Designing a minibinder for a FlgN family protein

The target is a FlgN family protein from Natranaerobius, possibly a single domain of it.

Target sequence: MEKLNEWKQYLEQHRKLTKRFLHLTERQENLLNKEKIDECLNLFDKKKQVMDEITELQKTIAGYKEQYAHLVEEPLLSEIRELQSSSQENMETAMNKIENLEQEFNKRKLNIGEELKRVKQDKQTVNTYFSSKNKSKGEGVFFDKKS

The site is almost entirely helical. It includes hydrophobic residues such as F21, I37, L41, F44, M51, M91, M95 and F105, alongside polar and charged ones such as Q58, Q88, E92, E102 and K109. The binder has 63 residues and meets this surface with three helices and their connecting loops.

Starting binder: DEDEDEDEDETPDERELRRLRRALRRSSSRELAKLMIDFPADDDPERTARLRRMARRALRRLQ

Structure prediction before any mutation:
């Protein structure tokens, strides 16, 4: 009974961590909409940390399931299944939002890349034109020192 | 002055481009997909198939 309660507590922690991961992903969406790109990208470090916690927790949960699943009866069985379903929903929702974020990151990447190419081409064209064409016809400023 | 075009110091746009490329290459979707596949859910073949489909889509997107 104490071990089954520990298993349930780990599943509750798993749900909380997957919800935190989803929340961080939603924060990225909000920051991107506000054009706070650096803050958005900085959240990846925290998301990695949460994913590492989930990875280790899933190893612990698998061990409990292997050792104690045969002892689980209602109502605990239904509670465990509901917690698992909630965690999966959090992960599925986060995946859909990540796909949208990656589409936006790719669009911004392409736009910046094209603007950098245009600026480079425009600078080269202007420099070549002024360097290689007639500079002898500068418009002199008319000034007269006699007054 | 335009000495930043060729220098090791990045312009803000060049920095953002590099960071965006890194974010897409690292792909949280691939890592999340691995966690979704590895999560021991009890026998729900419809949910497992959906998770697998989402994971495969993410992996194809990157490679």
């Amino acid at each position: 009974m104490e071990k089954l309660n520990e298993w349930k507590q780990y599943l509750e922690q798993h749900r909380k961590l997957t919800k935190r991961f989803l929340h961080l992903t939603e924060r990225q969406e909000n920051l991107l909409n506000k054009e706070k790109i650096d803050e958005c990208l900085n959240l990846f470090d925290k998301k990695k940390q949460v994913m590492d916690e989930i990875t280790e927790l899933q190893k612990t949960i698998a061990g409990y399931k292997e050792q104690y699943a045969h002892l689980v009866e209602e109502p605990l069985l239904s509670e465990i299944r509901e917690l698992q379903s909630s965690s999966q929903e959090n992960m599925e929702t986060a995946m859909n939002k990540i796909e949208n974020l990656e589409q936006e990151f790719n669009k911004r990447k392409l736009n910046i890349g094209e603007e950098l190419k245009r600026v480079k081409q425009d600078k080269q064209t202007v420099n070549t034109y002024f360097s290689s064409k007639n500079k002898s016809k500068g418009e002199g400023v008319f000034f007269d020192k006699k007054s | 002055d335009e000495d930043e075009d060729e220098d090791e110091d990045e312009t803000p746009d060049e920095r953002e481009l590099r960071r965006l490329r890194r974010a897409l290459r690292r792909s949280s979707s691939r890592e999340l997909a691995k966690l979704m596949i590895d999560f021991p859910a009890d026998d729900d073949p419809e949910r497992t198939a959906r998770l697998r489909r989402m994971a495969r889509r993410a992996l194809r997107r990157l490679q």

Nothing here is measured: all structures and effects on binding are computed by a model that predicts the complex and scores its interface. Each candidate makes substitutions in the incumbent, the best binder so far, and is compared with it.

What happens when the binder receives L35F in helix 2 and F39Y in the following loop?

Result: The candidate is inferior by the score and is dropped. Binder L35 packs against target M51, I54 and T55, whereas F35 turns toward H14, Q88 and M91, which binder F39 had occupied. Y39 keeps H14 and Q84 but loses Q58, S87 and M91. The rings may compete for space, though neither substitution can be blamed alone.

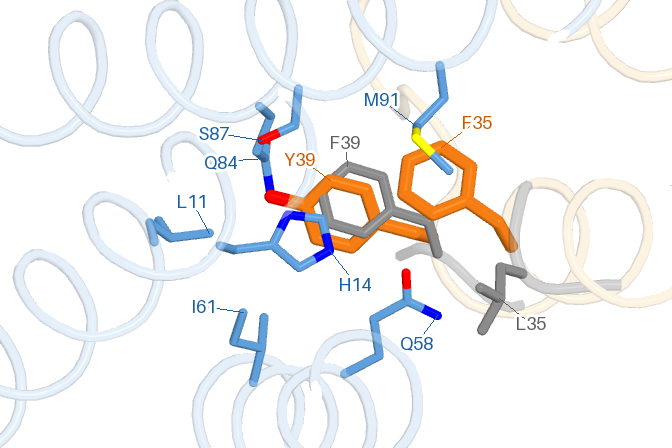
F39Y and L35F near target H14, Q58 and M91, with old side chains gray, new ones orange and target residues blue. Dashes in these pictures mark polar contacts in a single prediction; the text goes by what most predictions agree on, which may be fewer bonds.

How does R19L in helix 1 fare together with L51H in helix 3?

Result: The pair is superior by the score and becomes the incumbent. Binder position 19 gives up a salt bridge to target D38 and a hydrogen bond to N42, and its leucine lies against I37 and L41, a natural hydrophobic match. Binder H51 keeps the packing on target Q88 and E92, reaches M91 and adds a hydrogen bond to E92. Either change, or both, could supply the gain.

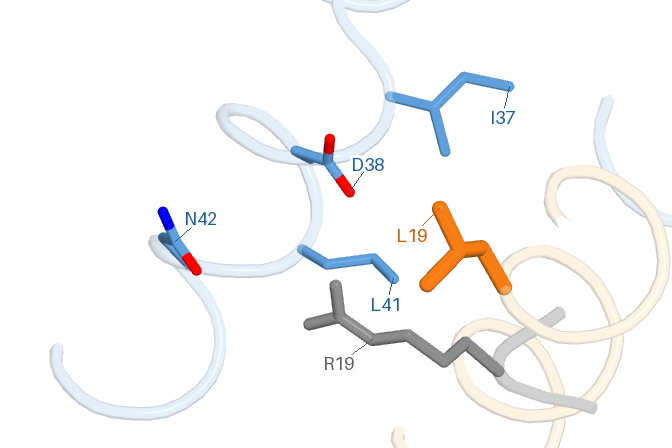
R19L beside target I37, D38, L41 and N42.

What does R26I in helix 1 do?

Result: It is predicted to be very harmful and is rejected. Binder R26 packs on target F44 and forms a salt bridge with D45, while isoleucine retains only F44. Farther away, binder L32 and F39 also lose some packing. Swapping a flexible polar side chain for a branched hydrophobic one may disturb the fit beyond this position.

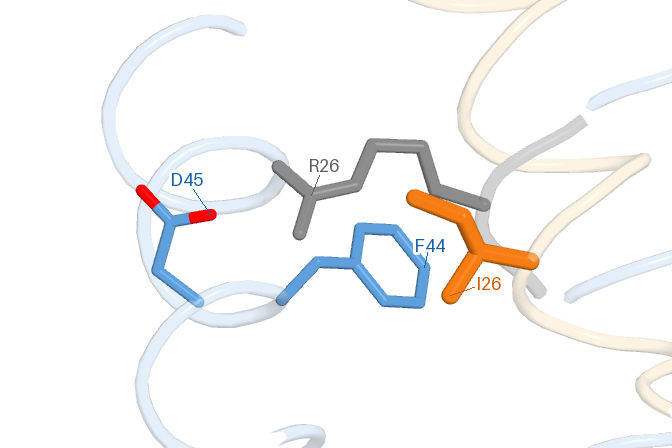
R26I beside target F44 and D45.

What is the effect of L35A in helix 2?

Result: It is predicted to be harmless but brings no gain, so the incumbent stays. Alanine loses the packing on target M51, I54, T55 and Q58 while preserving the backbone hydrogen bond to Q58. The leucine side chain apparently matters less than its contacts suggest.

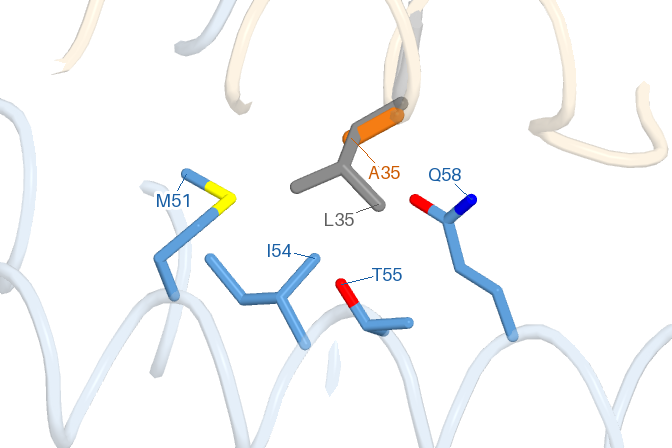
L35A beside target M51, I54, T55 and Q58.

How do E14M in helix 1 and D38L in helix 2 compare with the incumbent?

Result: The score is about level, and neither is kept. Binder M14 rests on target L116 as the glutamate did, and position 38 only grazes target Q58 with either side chain. The added hydrophobic groups find no new partners.

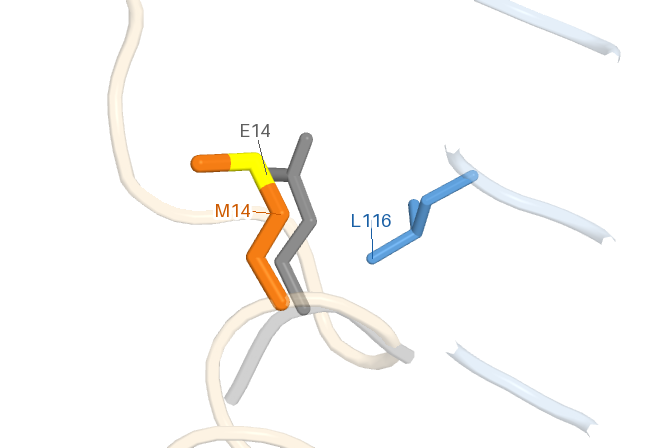
E14M beside target L116.

What follows from L20E in helix 1 combined with R47A in helix 3?

Result: The candidate is far inferior by the score and is discarded. The model cannot place it reliably, so only the old contacts are informative. Binder L20 packs against target F105, R108 and K109, where glutamate would put a charge against an aromatic ring. Binder R47 hydrogen bonds to target S85 and forms a salt bridge with E92, which alanine's side chain cannot do. Either loss could be responsible.

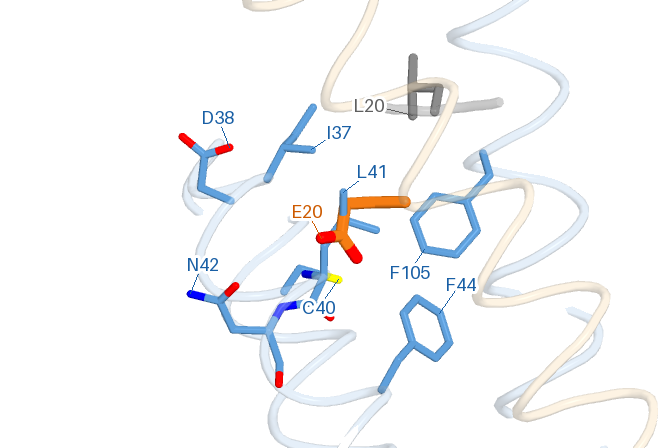
L20E, laid onto the incumbent's pose, near target L41, F44 and F105.

What comes of the charge reversal E16K in helix 1?

Result: The predicted effect is neutral, and E16 stays. Lysine removes a like-charge pairing with target E35 and still packs on I37 and I112. That repulsion seems to cost little.

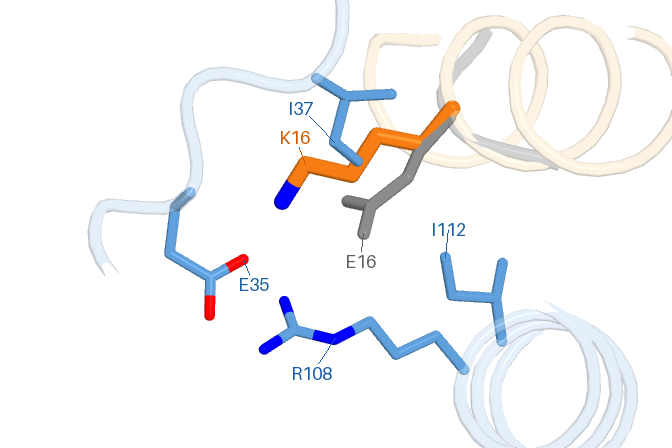
E16K near target E35, I37 and I112.

And what of D13K, near the start of the same helix?

Result: This too is predicted to be harmless, without displacing the incumbent. Binder D13 sits near the like charge of target E115, and lysine turns that into a salt bridge. An ion pair at the edge of an interface competes with water, which may be why it earns nothing.

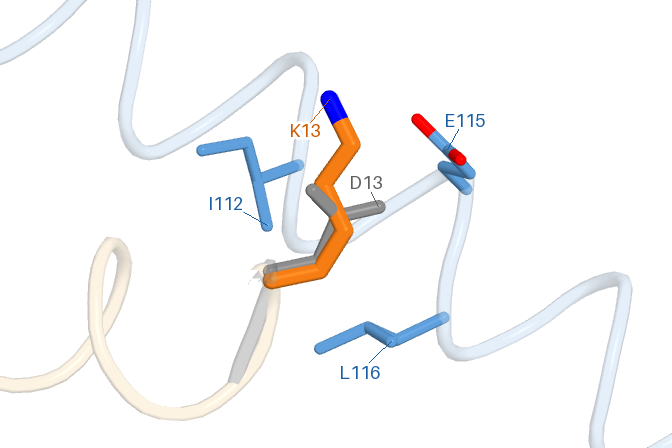
D13K near target I112, E115 and L116.

What happens when L35A is joined by H51F?

Result: The candidate roughly ties the incumbent and is not adopted. Binder A35 again keeps only its backbone hydrogen bond to target Q58. Binder F51 covers target Q88, M91 and E92 as histidine does, without the hydrogen bond to E92. Since L35A alone is neutral, that bond appears dispensable when a ring fills the space.

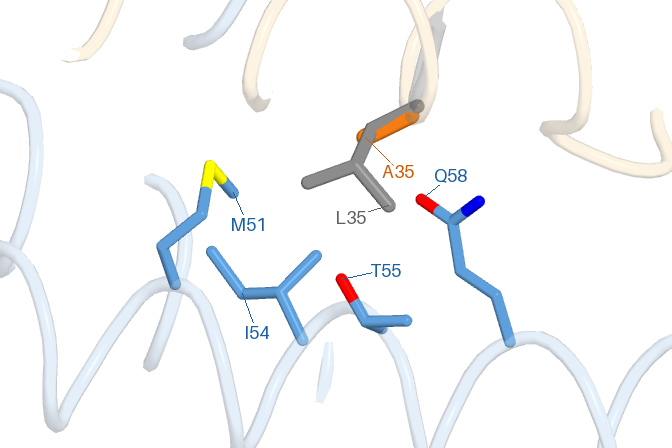
L35A shown with target M51, I54, T55 and Q58.

How does the loop between helices 2 and 3 respond to F39L?

Result: The score hardly moves, and F39 is retained. The binder's phenylalanine reaches target L11, H14, Q58, Q84, S87, Q88 and M91, but leucine touches only Q58 and Q88. A new salt bridge from binder D43 to target R81 might compensate, though the contacts give no clear explanation.

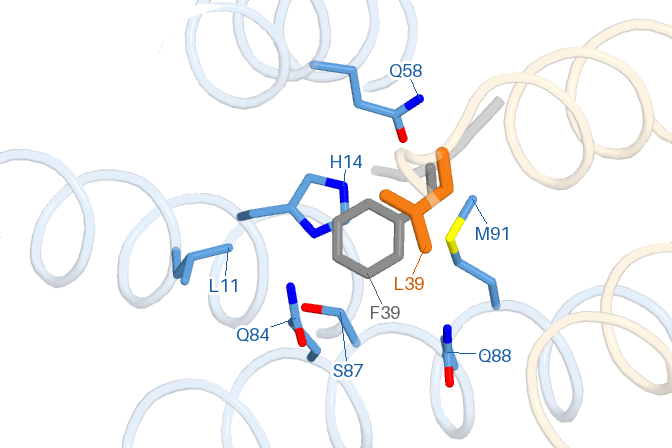
F39L among target L11, H14, Q58, Q88 and M91.

What do L24I and R26Q, both in helix 1, do together?

Result: They are predicted to be harmless, and the incumbent stands. Binder I24 loses target E102 but holds F105, N106 and K109. Binder Q26 keeps target F44 and loses the D45 salt bridge, just as isoleucine did. Losing that bridge is therefore unlikely to explain R26I by itself. An unbranched, polar, helix-friendly side chain may be what matters.

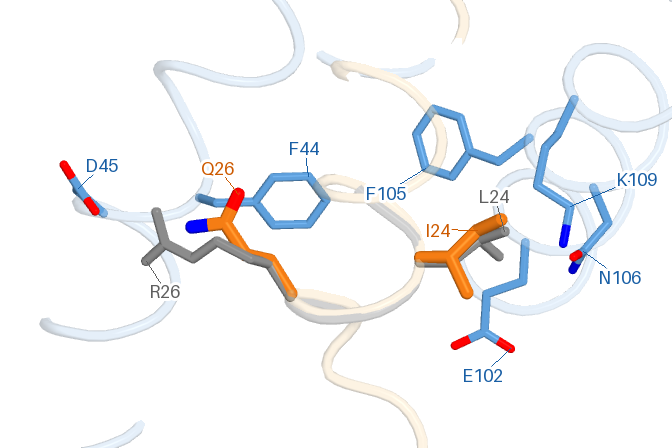
L24I and R26Q near target F44, D45, E102, F105 and K109.

What is the effect of A49K in helix 3?

Result: It is predicted to be helpful, and the candidate becomes the incumbent, carrying R19L and L51H with it. Neither alanine nor lysine makes a lasting contact with the target. Elsewhere, binder D13 gains target L116, while L35 and R61 lose contacts. These shifts do not explain the gain, which may come indirectly through the binder's own fold or charge.

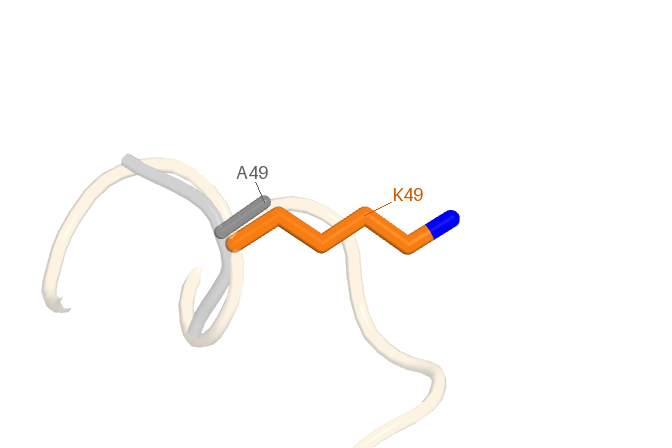
A49K, with no target residue close enough to be drawn.

How do L19H and L35Q fare as a pair?

Result: They are inferior by the score and are set aside. Binder H19 keeps target L41 but loses I37. Binder Q35 gains hydrogen bonds to target T55 and Q58 while leaving M51 and I54. Both make a hydrophobic contact point more polar. The tolerance of L35A casts some suspicion on position 19, but glutamine could carry a burial cost that alanine avoids.

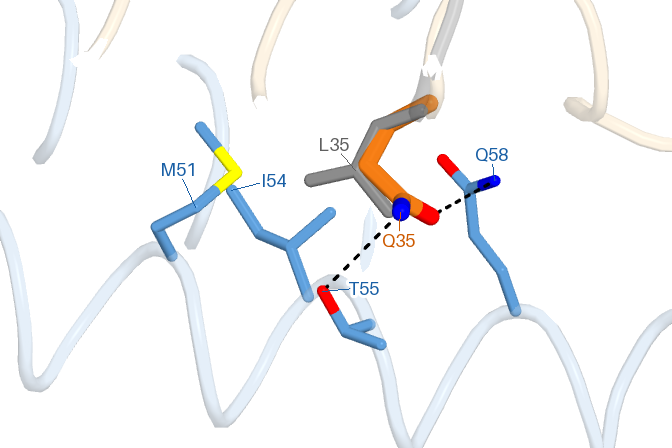
L35Q beside target M51, I54, T55 and Q58.

What does H51N do in helix 3?

Result: The model predicts it to be very harmful, so H51 stays. Asparagine still touches target E92 but loses the hydrogen bond to it and the packing on Q88 and M91. Leucine, histidine and phenylalanine all reach Q88, and phenylalanine manages without the bond, so lost bulk is the likelier cause. Asparagine is also a poor helix former.

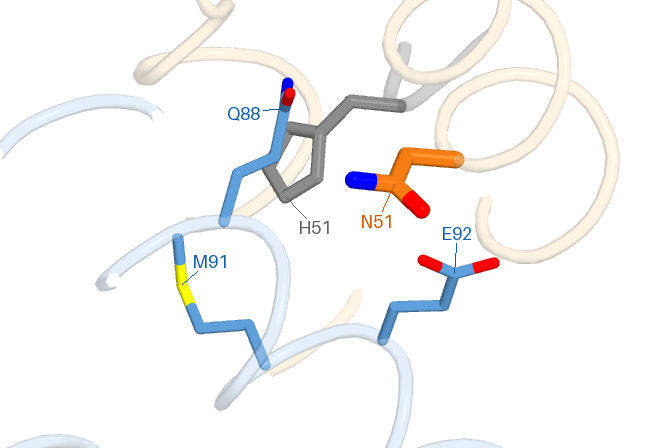
H51N beside target Q88, M91 and E92.

What comes of S28M at the start of helix 2?

Result: The candidate is far inferior by the score and is rejected. The binder's serine only brushes target F21, K47, M51 and I98, and methionine lies against K47 and K48 instead of settling among the hydrophobic residues. Distant salt bridges, from binder D42 to target R81 and binder R47 to target E92, disappear. The larger side chain may lack room and shift the binder.

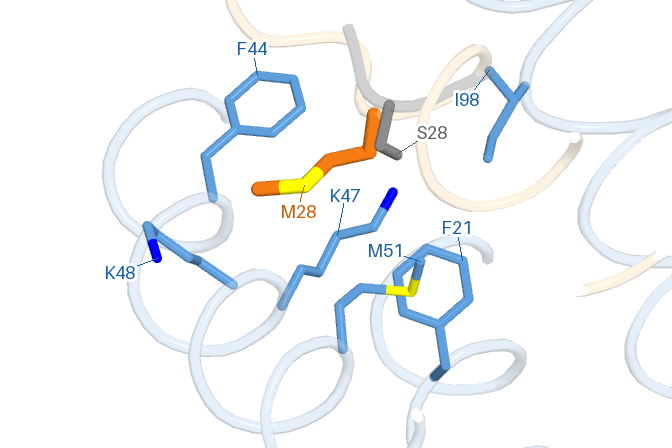
S28M near target F21, K47, K48, M51 and I98.

How does M54Y in helix 3 compare?

Result: It is predicted to be harmful, and M54 remains. Tyrosine keeps the packing on target E92 and M95 and adds a hydrogen bond to N96. However, binder E16 loses target I37, D42 loses R81 and R47 loses E89. A rigid ring may fit less easily here than flexible methionine.

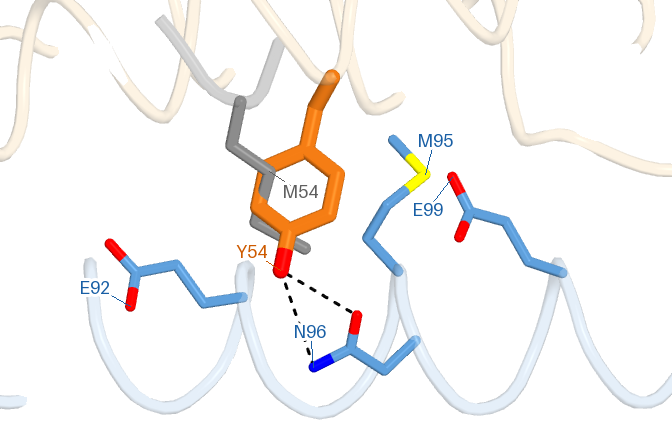
M54Y beside target E92, M95 and N96.

What does F39L do now that the binder carries K49?

Result: This time it is inferior by the score, and F39 is kept. Leucine touches only target H14 and Q58, and neighboring binder P40 and A41 lose packing too. With the earlier tie, this suggests that the ring is the safer choice, although its advantage may depend on the rest of the sequence.

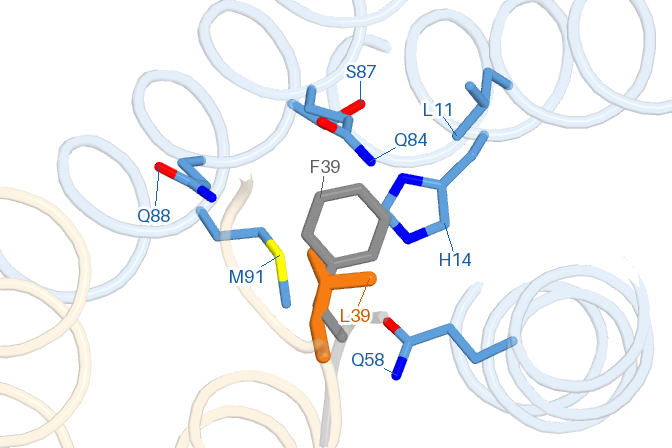
F39L shown with target H14, Q58, Q84, Q88 and M91.

The best design carries R19L, A49K and L51H. It is far superior to the start by the score, and its interface is predicted with confidence.

Final binder: DEDEDEDEDETPDERELRLLRRALRRSSSRELAKLMIDFPADDDPERTKRHRRMARRALRRLQ

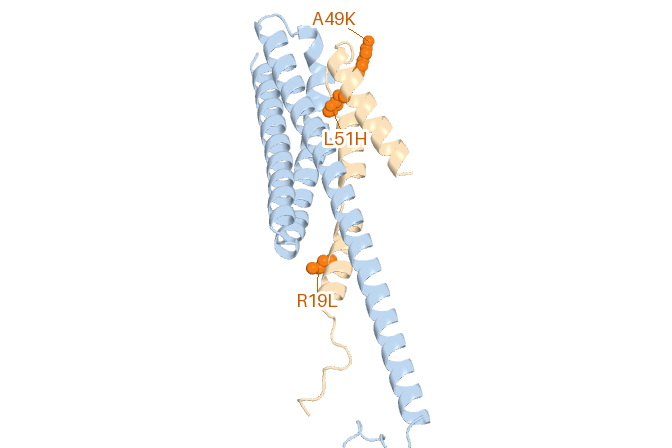
The final complex, with the target pale blue, the binder pale orange and side chains that differ from the start as orange spheres.

The predictions favor a hydrophobic face on binder helix 1, with L19 against target I37 and L41, and L20 and L24 against F105 and K109. Binder position 26 suits arginine or glutamine over target F44, and position 28 suits a small side chain. Binder L32 and M36 cover target M91 and M95, though neither was varied, and loop residue F39 fills the space among H14, Q58, Q88 and M91. On helix 3, the predictions favor a ring at position 51 against target Q88, M91 and E92, methionine at 54 and lysine at 49, away from the target. Binder R47, bonded to target S85 and E92, is worth keeping, although its role is not separated from that of L20.

The predictions disfavor isoleucine at binder position 26, methionine at 28, asparagine at 51 and tyrosine at 54, as well as the pairs L35F with F39Y, L20E with R47A, and L19H with L35Q. Charge reversals at 13 and 16 bring no predicted gain, and position 35 tolerates alanine. Overall, they favor side chains that fit the available space over those that merely add a hydrogen bond or salt bridge.